# Recognizing a helix and its neighboring loops on a DUF6194 family protein

The site on this bacterial DUF6194 family protein posed a problem of mixed chemistry. A lysine-rich helix lay beside loops bearing aspartates, aromatic rings and exposed backbone, so an antibody Fv faced both signs of charge as well as nonpolar surface.

Target sequence: MKRGVYVLTVKEKDGDNDKGSMLNRDNVYRVNVGLRKQTFIKKFGYIPERPPAGKIVKMDYDFTVLDTIIPHPVYAWMSWVCVLNPSDKTFEDFKAMIQESYDFAKEKFNRRKK

Starting Fv: VH: EVQLQESGPSLVKPSQTLSLTCSVTGDSITNVLLSWIRKFPGNKLEYMGYIIDEEDKDYHPSLKSRISITRDTSKNQYYLQLNSVTTEDTATYYCARILENYWGQGTSVTVSS VL: DIVLTQSPATLSVTPGDSVSLSCRASQSVSNNFHWYQQKSHESPRLLIKYIRNLASGIPSRFSGSGSGTDFTLSINSVETEDFGMYFCQQQDDDWVTFGGGTKLEIK

This is the structural model for those sequences.
């Protein structure tokens, strides 16, 4: 796998096992991305356990909130994050977070040199 | 339920090393960001640093020369060591999983001759 | 580094008053901004997360607002249990900073 390769996905409707964001509301969509584990932990504090089928992760977040970078309601256990209806500013923050995740090895190396 | 509890001395002499233990129950400390925070007598809070693992930790710039945060996953504990303390290190010390809002009760440490 | 400046340092009120506490950041911060309460001899307690979202178990008389550099915690009709210290806090990636605190005390 090449470093710096990531997949952004957009979801506009609830799925059978992915209803935690309530995407069936009018004009609501979710942008999703997988991060490296270390980035996720630095943003949210820990990696949650995988939820049972049809359930969401046990994390103290409102998964229906708009314009807020949050763990993915179903896939946070694989270090996935999301944002619903991001503003331009929040989307810039989302992209910056992705860049930090895929530059993590370089940043960690620089810290140790100090 | 996740619980954190600080333990260690309440009195330390200047120039000595302050050593504190945080014991965590109810969840593993693996893959968790673990923090130390202190509150000075004037009610000011200071984020002292964190550990995720032995390769991923960082400290407040003013403390880097004399602080160490370590963990022992087999005991589900993590530790604060602060070398060469002065009276300015008198504070209440908290261990925390701060991003998840789990705090210990705090332990009061006085640095005095 | 981001500096959070809280004002006023002390706010003296009578129960039933409505109050607002200010926190100003030295530069623009993200929505990763939170408010804590700390009563005497207790650990800090999260009140508001992500600028305006009530934490679990927090009464609706608390609310948060703001963006960029200016943030406000409001308490509608202060109760006797609300007296204590209030801290704003921001997270920049893996690093956390706190404001200097506002003491809410009985007049």
């Amino acid at each position: 796998m090449k470093r710096g390769v990531y997949v952004l996905t957009v979801k506009e409707k609830d799925g059978d096992n992915d209803k935690g964001s309530m995407l069936n509301r009018d004009n609501v969509y979710r942008v999703n991305v997988g991060l490296r584990k270390q980035t996720f932990i630095k943003k949210f504090g820990y990696i949650p356990e995988r939820p049972p089928a049809g359930k969401i992760v046990k994390m103290d977040y409102d998964f229906t909130v708009l314009d807020t970078i949050i763990p993915h309601p179903v896939y946070a256990w694989m270090s996935w994050v999301c944002v619903l209806n991001p503003s331009d500013k929040t989307f810039e923050d989302f992209k910056a977070m992705i860049q930090e995740s895929y530059d993590f090895a370089k940043e960690k190396f620089n810290r140790r040199k100090k | 339920e996740v619980q954190l509890q600080e333990s260690g001395p309440s009195l330390v002499k200047p120039s000595q090393t302050l050593s504190l233990t945080c014991s965590v129950t109810g969840d593993s400390i693996t893959n968790v960001l673990l923090s130390w925070i202190r509150k000075f007598p004037g009610n000011k809070l200071e984020y002292m640093g964190y550990i995720i693992d032995e390769e991923d930790k960082d400290y407040h710039p003013s403390l880097k020369s004399r602080i160490s945060i370590t963990r022992d996953t087999s005991k589900n504990q993590y530790y604060l060591q602060l070398n060469s303390v002065t009276t300015e290190d008198t504070a209440t010390y908290y261990c925390a999983r701060i991003l998840e809002n789990y705090w210990g009760q705090g332990t009061s440490v006085t640095v005095s001759s | 580094d981001i500096v959070l400046t809280q004002s006023p340092a002390t706010l003296s009120v009578t129960p039933g008053d409505s109050v607002s506490l200010s926190c100003r950041a030295s530069q623009s911060v993200s929505n990763n901004f939170h408010w804590y309460q700390q009563k005497s001899h207790e650990s800090p307690r999260l009140l508001i997360k992500y600028i305006r979202n009530l934490a679990s178990g927090i009464p609706s008389r608390f609310s948060g607002s703001g963006s960029g550099t200016d943030f406000t915690l409001s308490i509608n009709s202060v109760e006797t249990e609300d007296f204590g210290m209030y801290f704003c806090q921001q997270q920049d990636d893996d690093w956390v900073t706190f404001g200097g605190g506002t003491k809410l005390e009985i007049k």

All structures and effects reported here came from computational prediction, not from measurement. Residues are numbered sequentially along each chain, without an antibody numbering scheme. Binder residues carry VH or VL, and all others belong to the target. Each variant was built on and compared with the current lead, initially the starting Fv.

## The helix and the rim of the site

The first variant was VH N31D + VL K49W. VH N31 had packed on target I47 and hydrogen-bonded to it through the backbone, while VL K49 had formed a salt bridge with D60. Predicted binding held steady. VH D31 paired with K37 and touched I41, and VL W49 lay against Y61, T68 and I70. Gains and losses may have canceled.

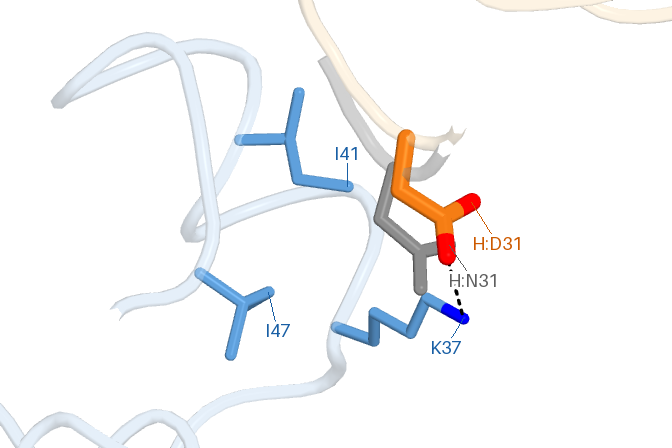
VH N31D near target K37, I41 and I47, with the old side chain gray, the new one orange and target residues blue. These views use one predicted model apiece and draw its polar contacts as dashes; a bond that most other predictions lack is treated as absent in the text.

In VH L33V + VL D94N, the leucine had rested on target G45 with a backbone hydrogen bond, and the aspartate had touched K42 and paired with R111. The swaps appeared to compromise predicted binding severely. VH V33 kept its backbone bond, but the R111 salt bridge and the bond from VH N31 to I47 disappeared. Either the lost charge or valine's shorter, branched shape could have been responsible.

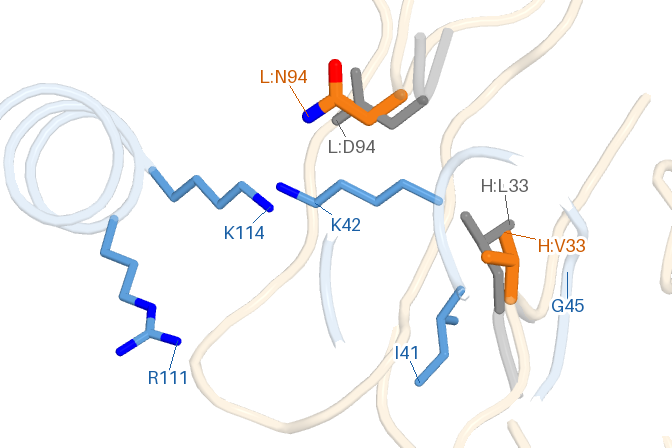
VH L33V + VL D94N with target I41, K42, G45, R111 and K114.

VL N31Y + VL D94P replaced an asparagine that grazed target D67 and T68, along with the same aspartate. The result was expected to be an equivalent binder. VL Y31 reached I69 and D93, while VL P94 made no lasting contact. The R111 salt bridge thus seemed dispensable, shifting suspicion for the preceding loss toward VH L33V.

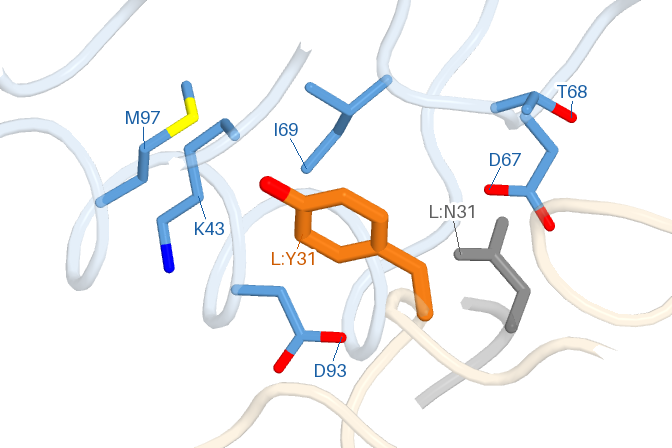
VL N31Y with target K43, D67, T68, I69, D93 and M97.

## The CDR3 loops and VH CDR1

VH E100L + VL D93W altered a glutamate lying on target Y46 and an aspartate with no stable partner. This variant was computed to bind about as strongly as the current lead. VH L100 still touched Y46, suggesting that this contact needed no charge, and VL W93 met target E100 without evident benefit.

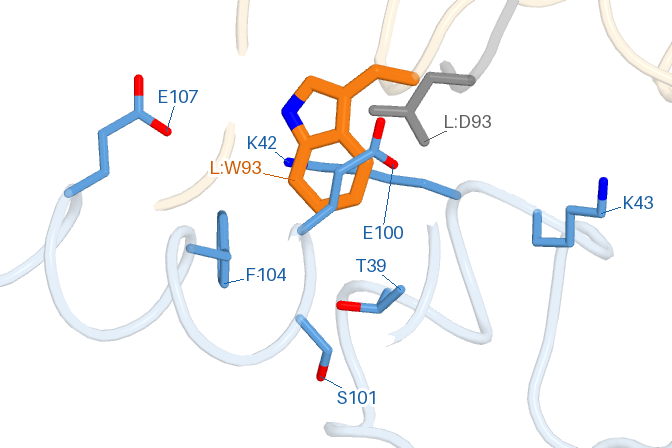
VL D93W with target T39, K42, K43, E100, S101, F104 and E107.

VH N31D + VL V96W revisited the asparagine on target I47 and enlarged a valine that had no persistent contact. According to the model, the pair increased binding, and it became the current lead. VH D31 packed on K37 and I41 and formed a salt bridge with K37. VL W96 only brushed K42, which gained packing from VH Y50 but lost its salt bridge to VH D56. Since VH N31D had brought no net gain with a different partner, the tryptophan may have helped by shaping its neighbors, though neither swap was tested alone.

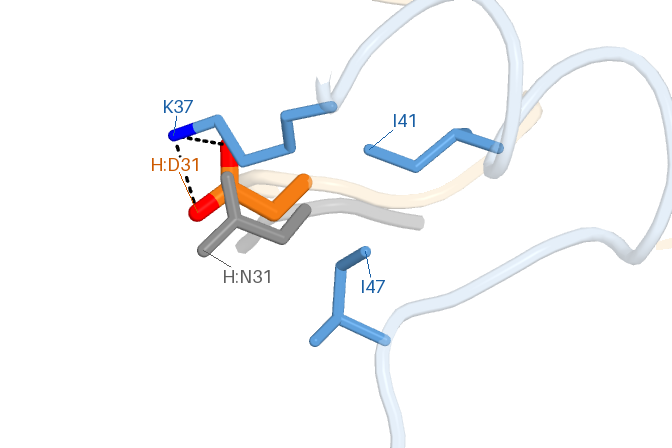
VH N31D with target K37, I41 and I47.

## The helix face around I41

VH I52N + VH E100L changed the isoleucine covering target I41 and K42 and the glutamate on Y46. Predicted binding deteriorated sharply. VH N52 still touched I41 and bonded to the Q38 backbone but left K42, and VH L100 lost Y46. As VH E100L had been tolerated earlier, the likelier cause was a polar amide on a patch suited to hydrocarbon.

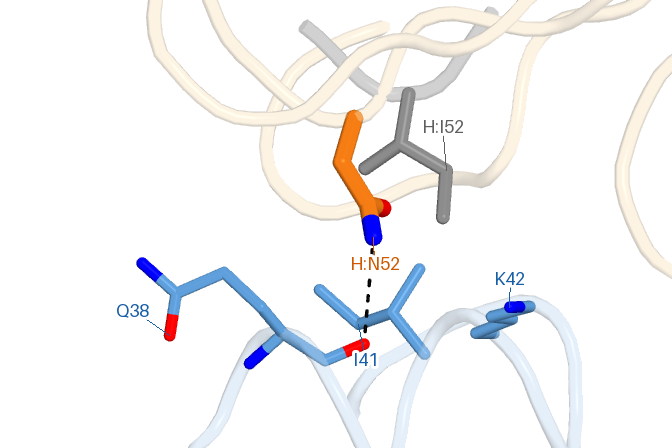
VH I52N with target Q38, I41 and K42.

VH D31M + VL N31Y removed the acid paired with target K37 and an asparagine that, in this lead, hydrogen-bonded to T68 and the D67 backbone. The swaps appeared to weaken binding in the model. The pose shifted, with VH M31 on I41 and VL Y31 on I69. Nonpolar contact apparently did not repay the lost polar bonds.

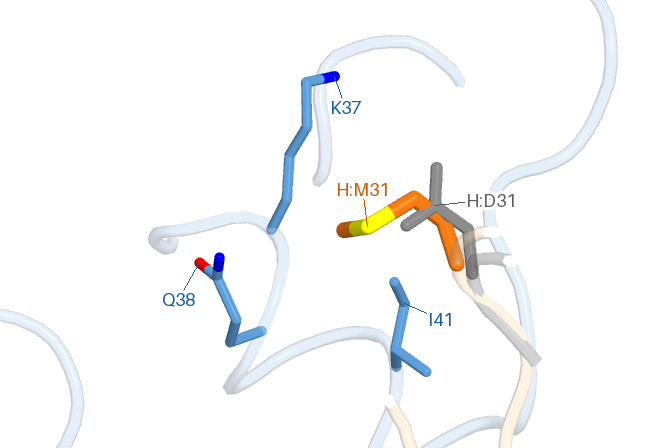
VH D31M with target K37, Q38 and I41.

VH I52L + VL D92H changed the isoleucine on target I41 and K42 and an aspartate close to the like charge of target D93. The prediction was for an inferior binder. VH L52 touched Q38 and I41 but not K42, and VL H92 found no regular partner. Because removing a repulsion should not hurt, isoleucine's particular shape probably mattered.

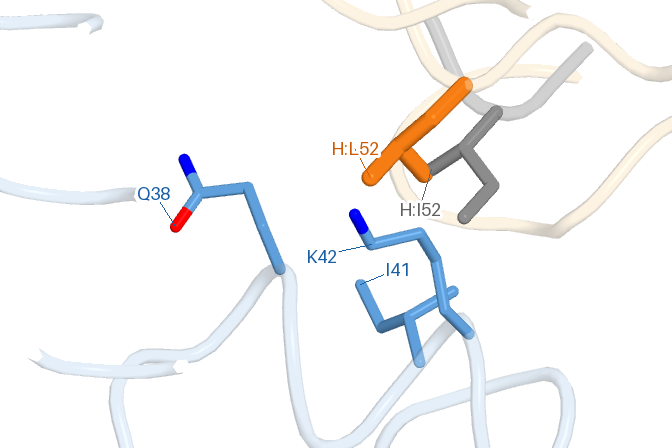
VH I52L with target Q38, I41 and K42.

## Charges at the periphery

VH D56S + VL D92R replaced two acids, one resting on target Q38 and the other near D93. This variant was predicted to bind more strongly and became the current lead. VH S56 stayed on Q38, VL R92 formed a salt bridge with D93, and VL N32 gained a hydrogen bond to K43. Turning repulsion into attraction was a plausible explanation, although the serine's share could not be separated.

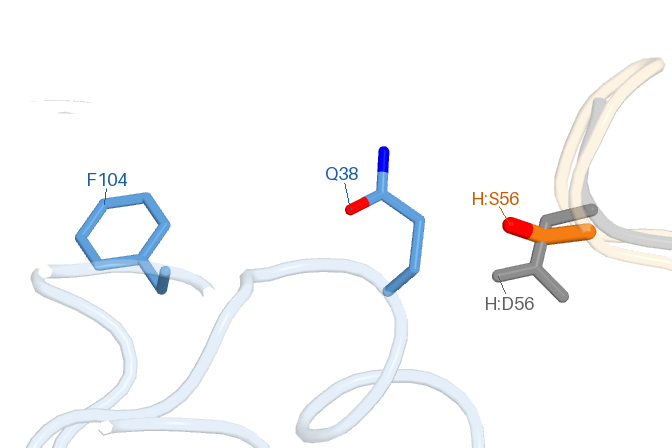
VH D56S with target Q38 and F104.

VL S30G + VL D94K involved residues that only skimmed target K89 and K42, respectively. The model left binding essentially unaffected. VL G30 lost contact, VL K94 remained marginal, and VH E55 gained a salt bridge with K108. Both swapped positions seemed too loosely engaged to matter much.

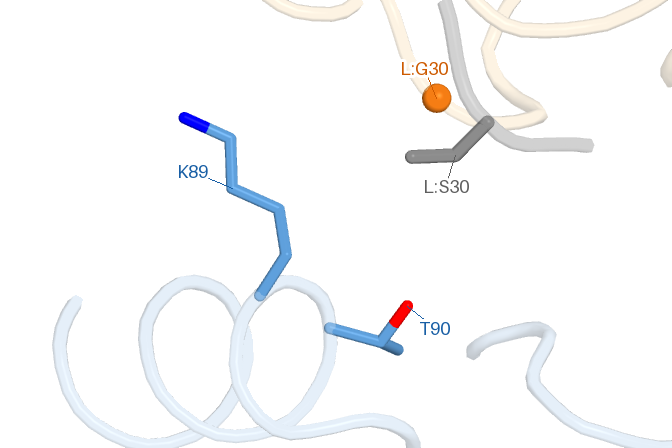
VL S30G with target K89 and T90.

## The G45 backbone and the D60 loop

VH L33I + VL K49R altered the leucine on target G45 and the lysine paired with D60. Computed binding deteriorated. Both kept their bonds, and VH I33 added contact with K42 and VL R49 with Y61, so the contacts did not explain the loss. Isoleucine does, however, share valine's branching next to the backbone, which may have fitted poorly here.

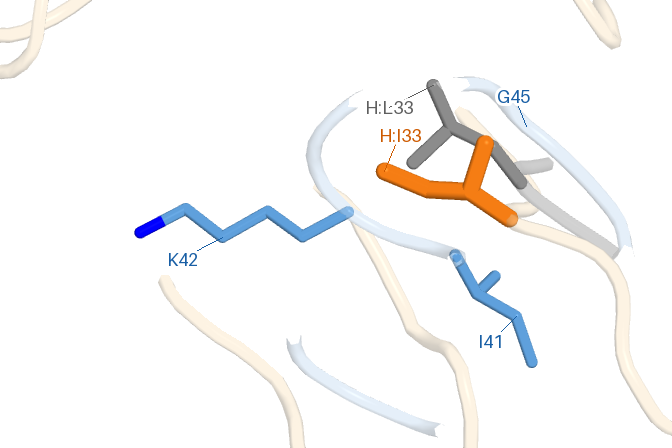
VH L33I with target I41, K42 and G45.

VH I52Y + VL N53H changed the isoleucine now spanning target Q38, I41 and K42 and an asparagine at the edge of D62. The pair appeared to compromise modelled binding. VL H53 bonded to D60 and packed along D60 to D62, but VH Y52 exchanged K42 for K37, and VH D53 lost its hydrogen bond to Q38. The bulky ring probably disturbed the fit against the helix.

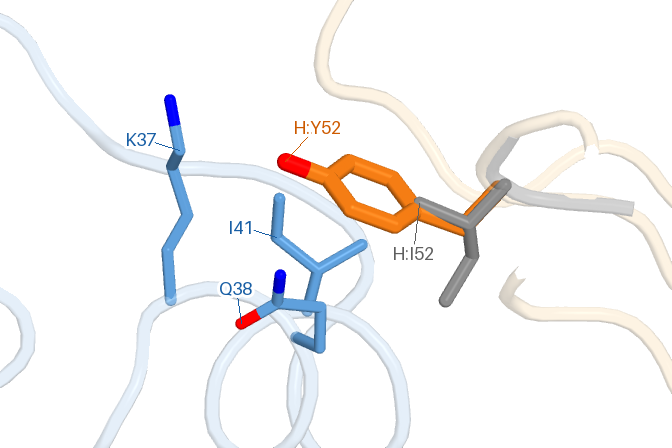
VH I52Y with target K37, Q38 and I41, the old binder laid onto the new pose.

VL S56L + VL R92Q replaced a serine hydrogen-bonded to target D60 and the arginine paired with D93. An equivalent binder was predicted. VL L56 scarcely reached D60, while VL Q92 hydrogen-bonded to D93, suggesting that a neutral donor could stand in for the positive charge.

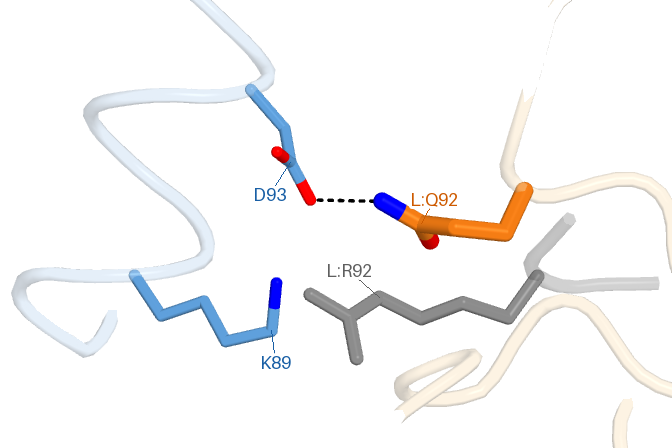
VL R92Q with target K89 and D93.

VH L33M + VL Q91T changed the leucine on target G45 and a glutamine bonded to the K43 backbone. This variant was expected to bind as strongly as the current lead. VH M33 preserved the G45 contacts and added K42, whereas VL T91 disengaged. Methionine, like leucine, is unbranched at its first side-chain carbon, which fitted the proposed shape preference.

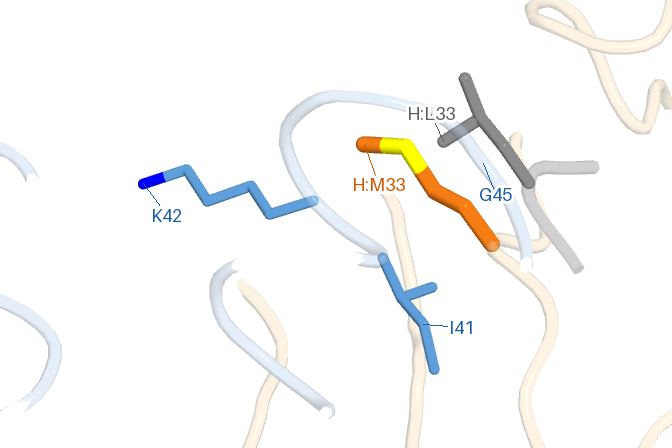
VH L33M with target I41, K42 and G45.

VL K49H + VL R92Y removed the bases paired with target D60 and D93. Binding was about unchanged in the model. VL H49 kept the packing and backbone bond at D60, and VL Y92 hydrogen-bonded to K89 and D93. Neither salt bridge seemed essential while other bonds remained, though VH E55 also gained one with K108.

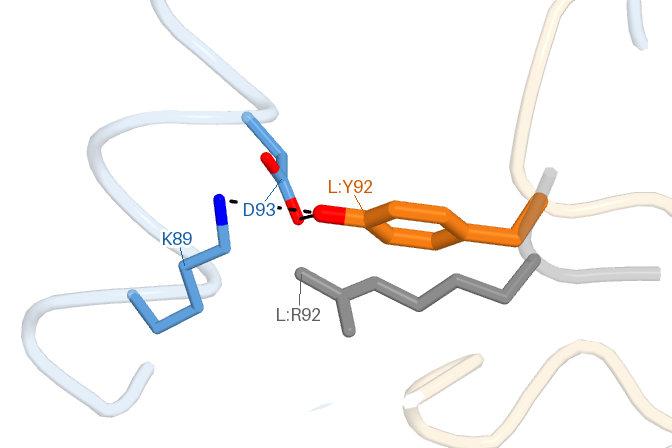
VL R92Y with target K89 and D93.

## F44, T68 and K37

VH L99N + VL N31L changed a leucine packed on target F44 and G45 and the asparagine bonded to D67 and T68. Predicted binding declined. VH N99 kept the same neighbors and VL L31 merely packed on T68, while the hydrogen bonds from VL N32 to K43 and from VL K49 to D60 vanished. An amide against an aromatic ring, or a hydrocarbon replacing hydrogen bonds, could each have been costly.

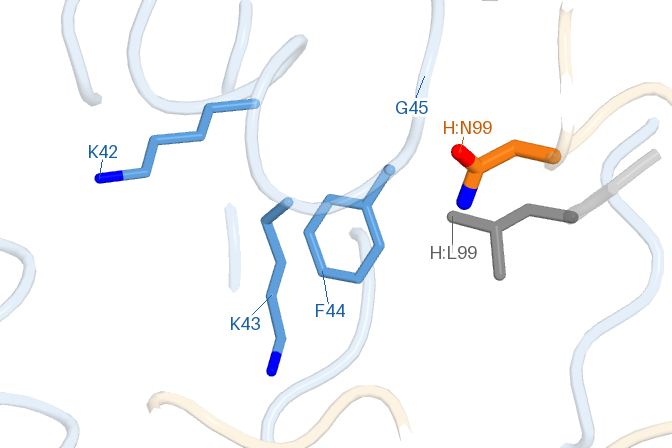
VH L99N with target K42, K43, F44 and G45.

VH D31T + VH Y50K replaced the acid paired with target K37 and the tyrosine lying on K42. The swaps appeared to reduce computed binding. VH T31 only grazed I41 and G45 to I47, and VH K50 rested on K42. Losing a salt bridge and placing one lysine against another were both plausible causes.

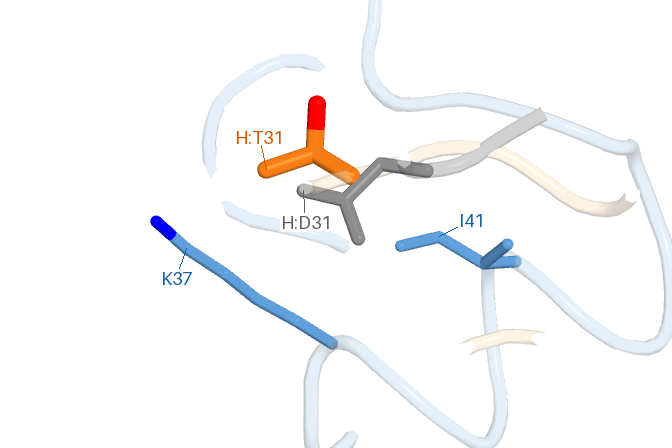
VH D31T with target K37 and I41.

## What the site favored

The best design overall carried VH N31D + VH D56S + VL D92R + VL V96W. It was predicted to bind far better than the starting Fv, with a confidently modelled interface.

Final Fv: VH: EVQLQESGPSLVKPSQTLSLTCSVTGDSITDVLLSWIRKFPGNKLEYMGYIIDEESKDYHPSLKSRISITRDTSKNQYYLQLNSVTTEDTATYYCARILENYWGQGTSVTVSS VL: DIVLTQSPATLSVTPGDSVSLSCRASQSVSNNFHWYQQKSHESPRLLIKYIRNLASGIPSRFSGSGSGTDFTLSINSVETEDFGMYFCQQQRDDWWTFGGGTKLEIK

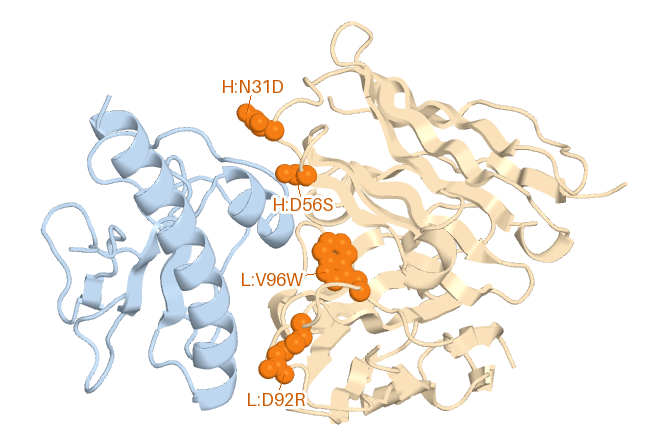
The final complex, with the target pale blue, the binder pale orange and side chains differing from the start as orange spheres.

Because swaps came in pairs, preferences at single positions remained inferences. The predictions favored a nonpolar core on the helix and the loop after it: isoleucine at VH 52 over target I41 and K42, leucine or methionine at VH 33 on G45, leucine at VH 99 on F44, and tyrosine at VH 50 on K42, with tryptophan at VL 96 nearby.

Around that core they favored an acid at VH 31 facing target K37, a small serine at VH 56, asparagine at VL 31 for D67 and T68, and lysine or histidine at VL 49 for D60. VL 92 suited a side chain able to bond to target D93, whether arginine, glutamine or tyrosine. The choices to avoid were valine or isoleucine at VH 33, polar or differently shaped replacements at VH 52, and like charges facing K42 or D93. Added contacts alone did not reliably improve predicted binding.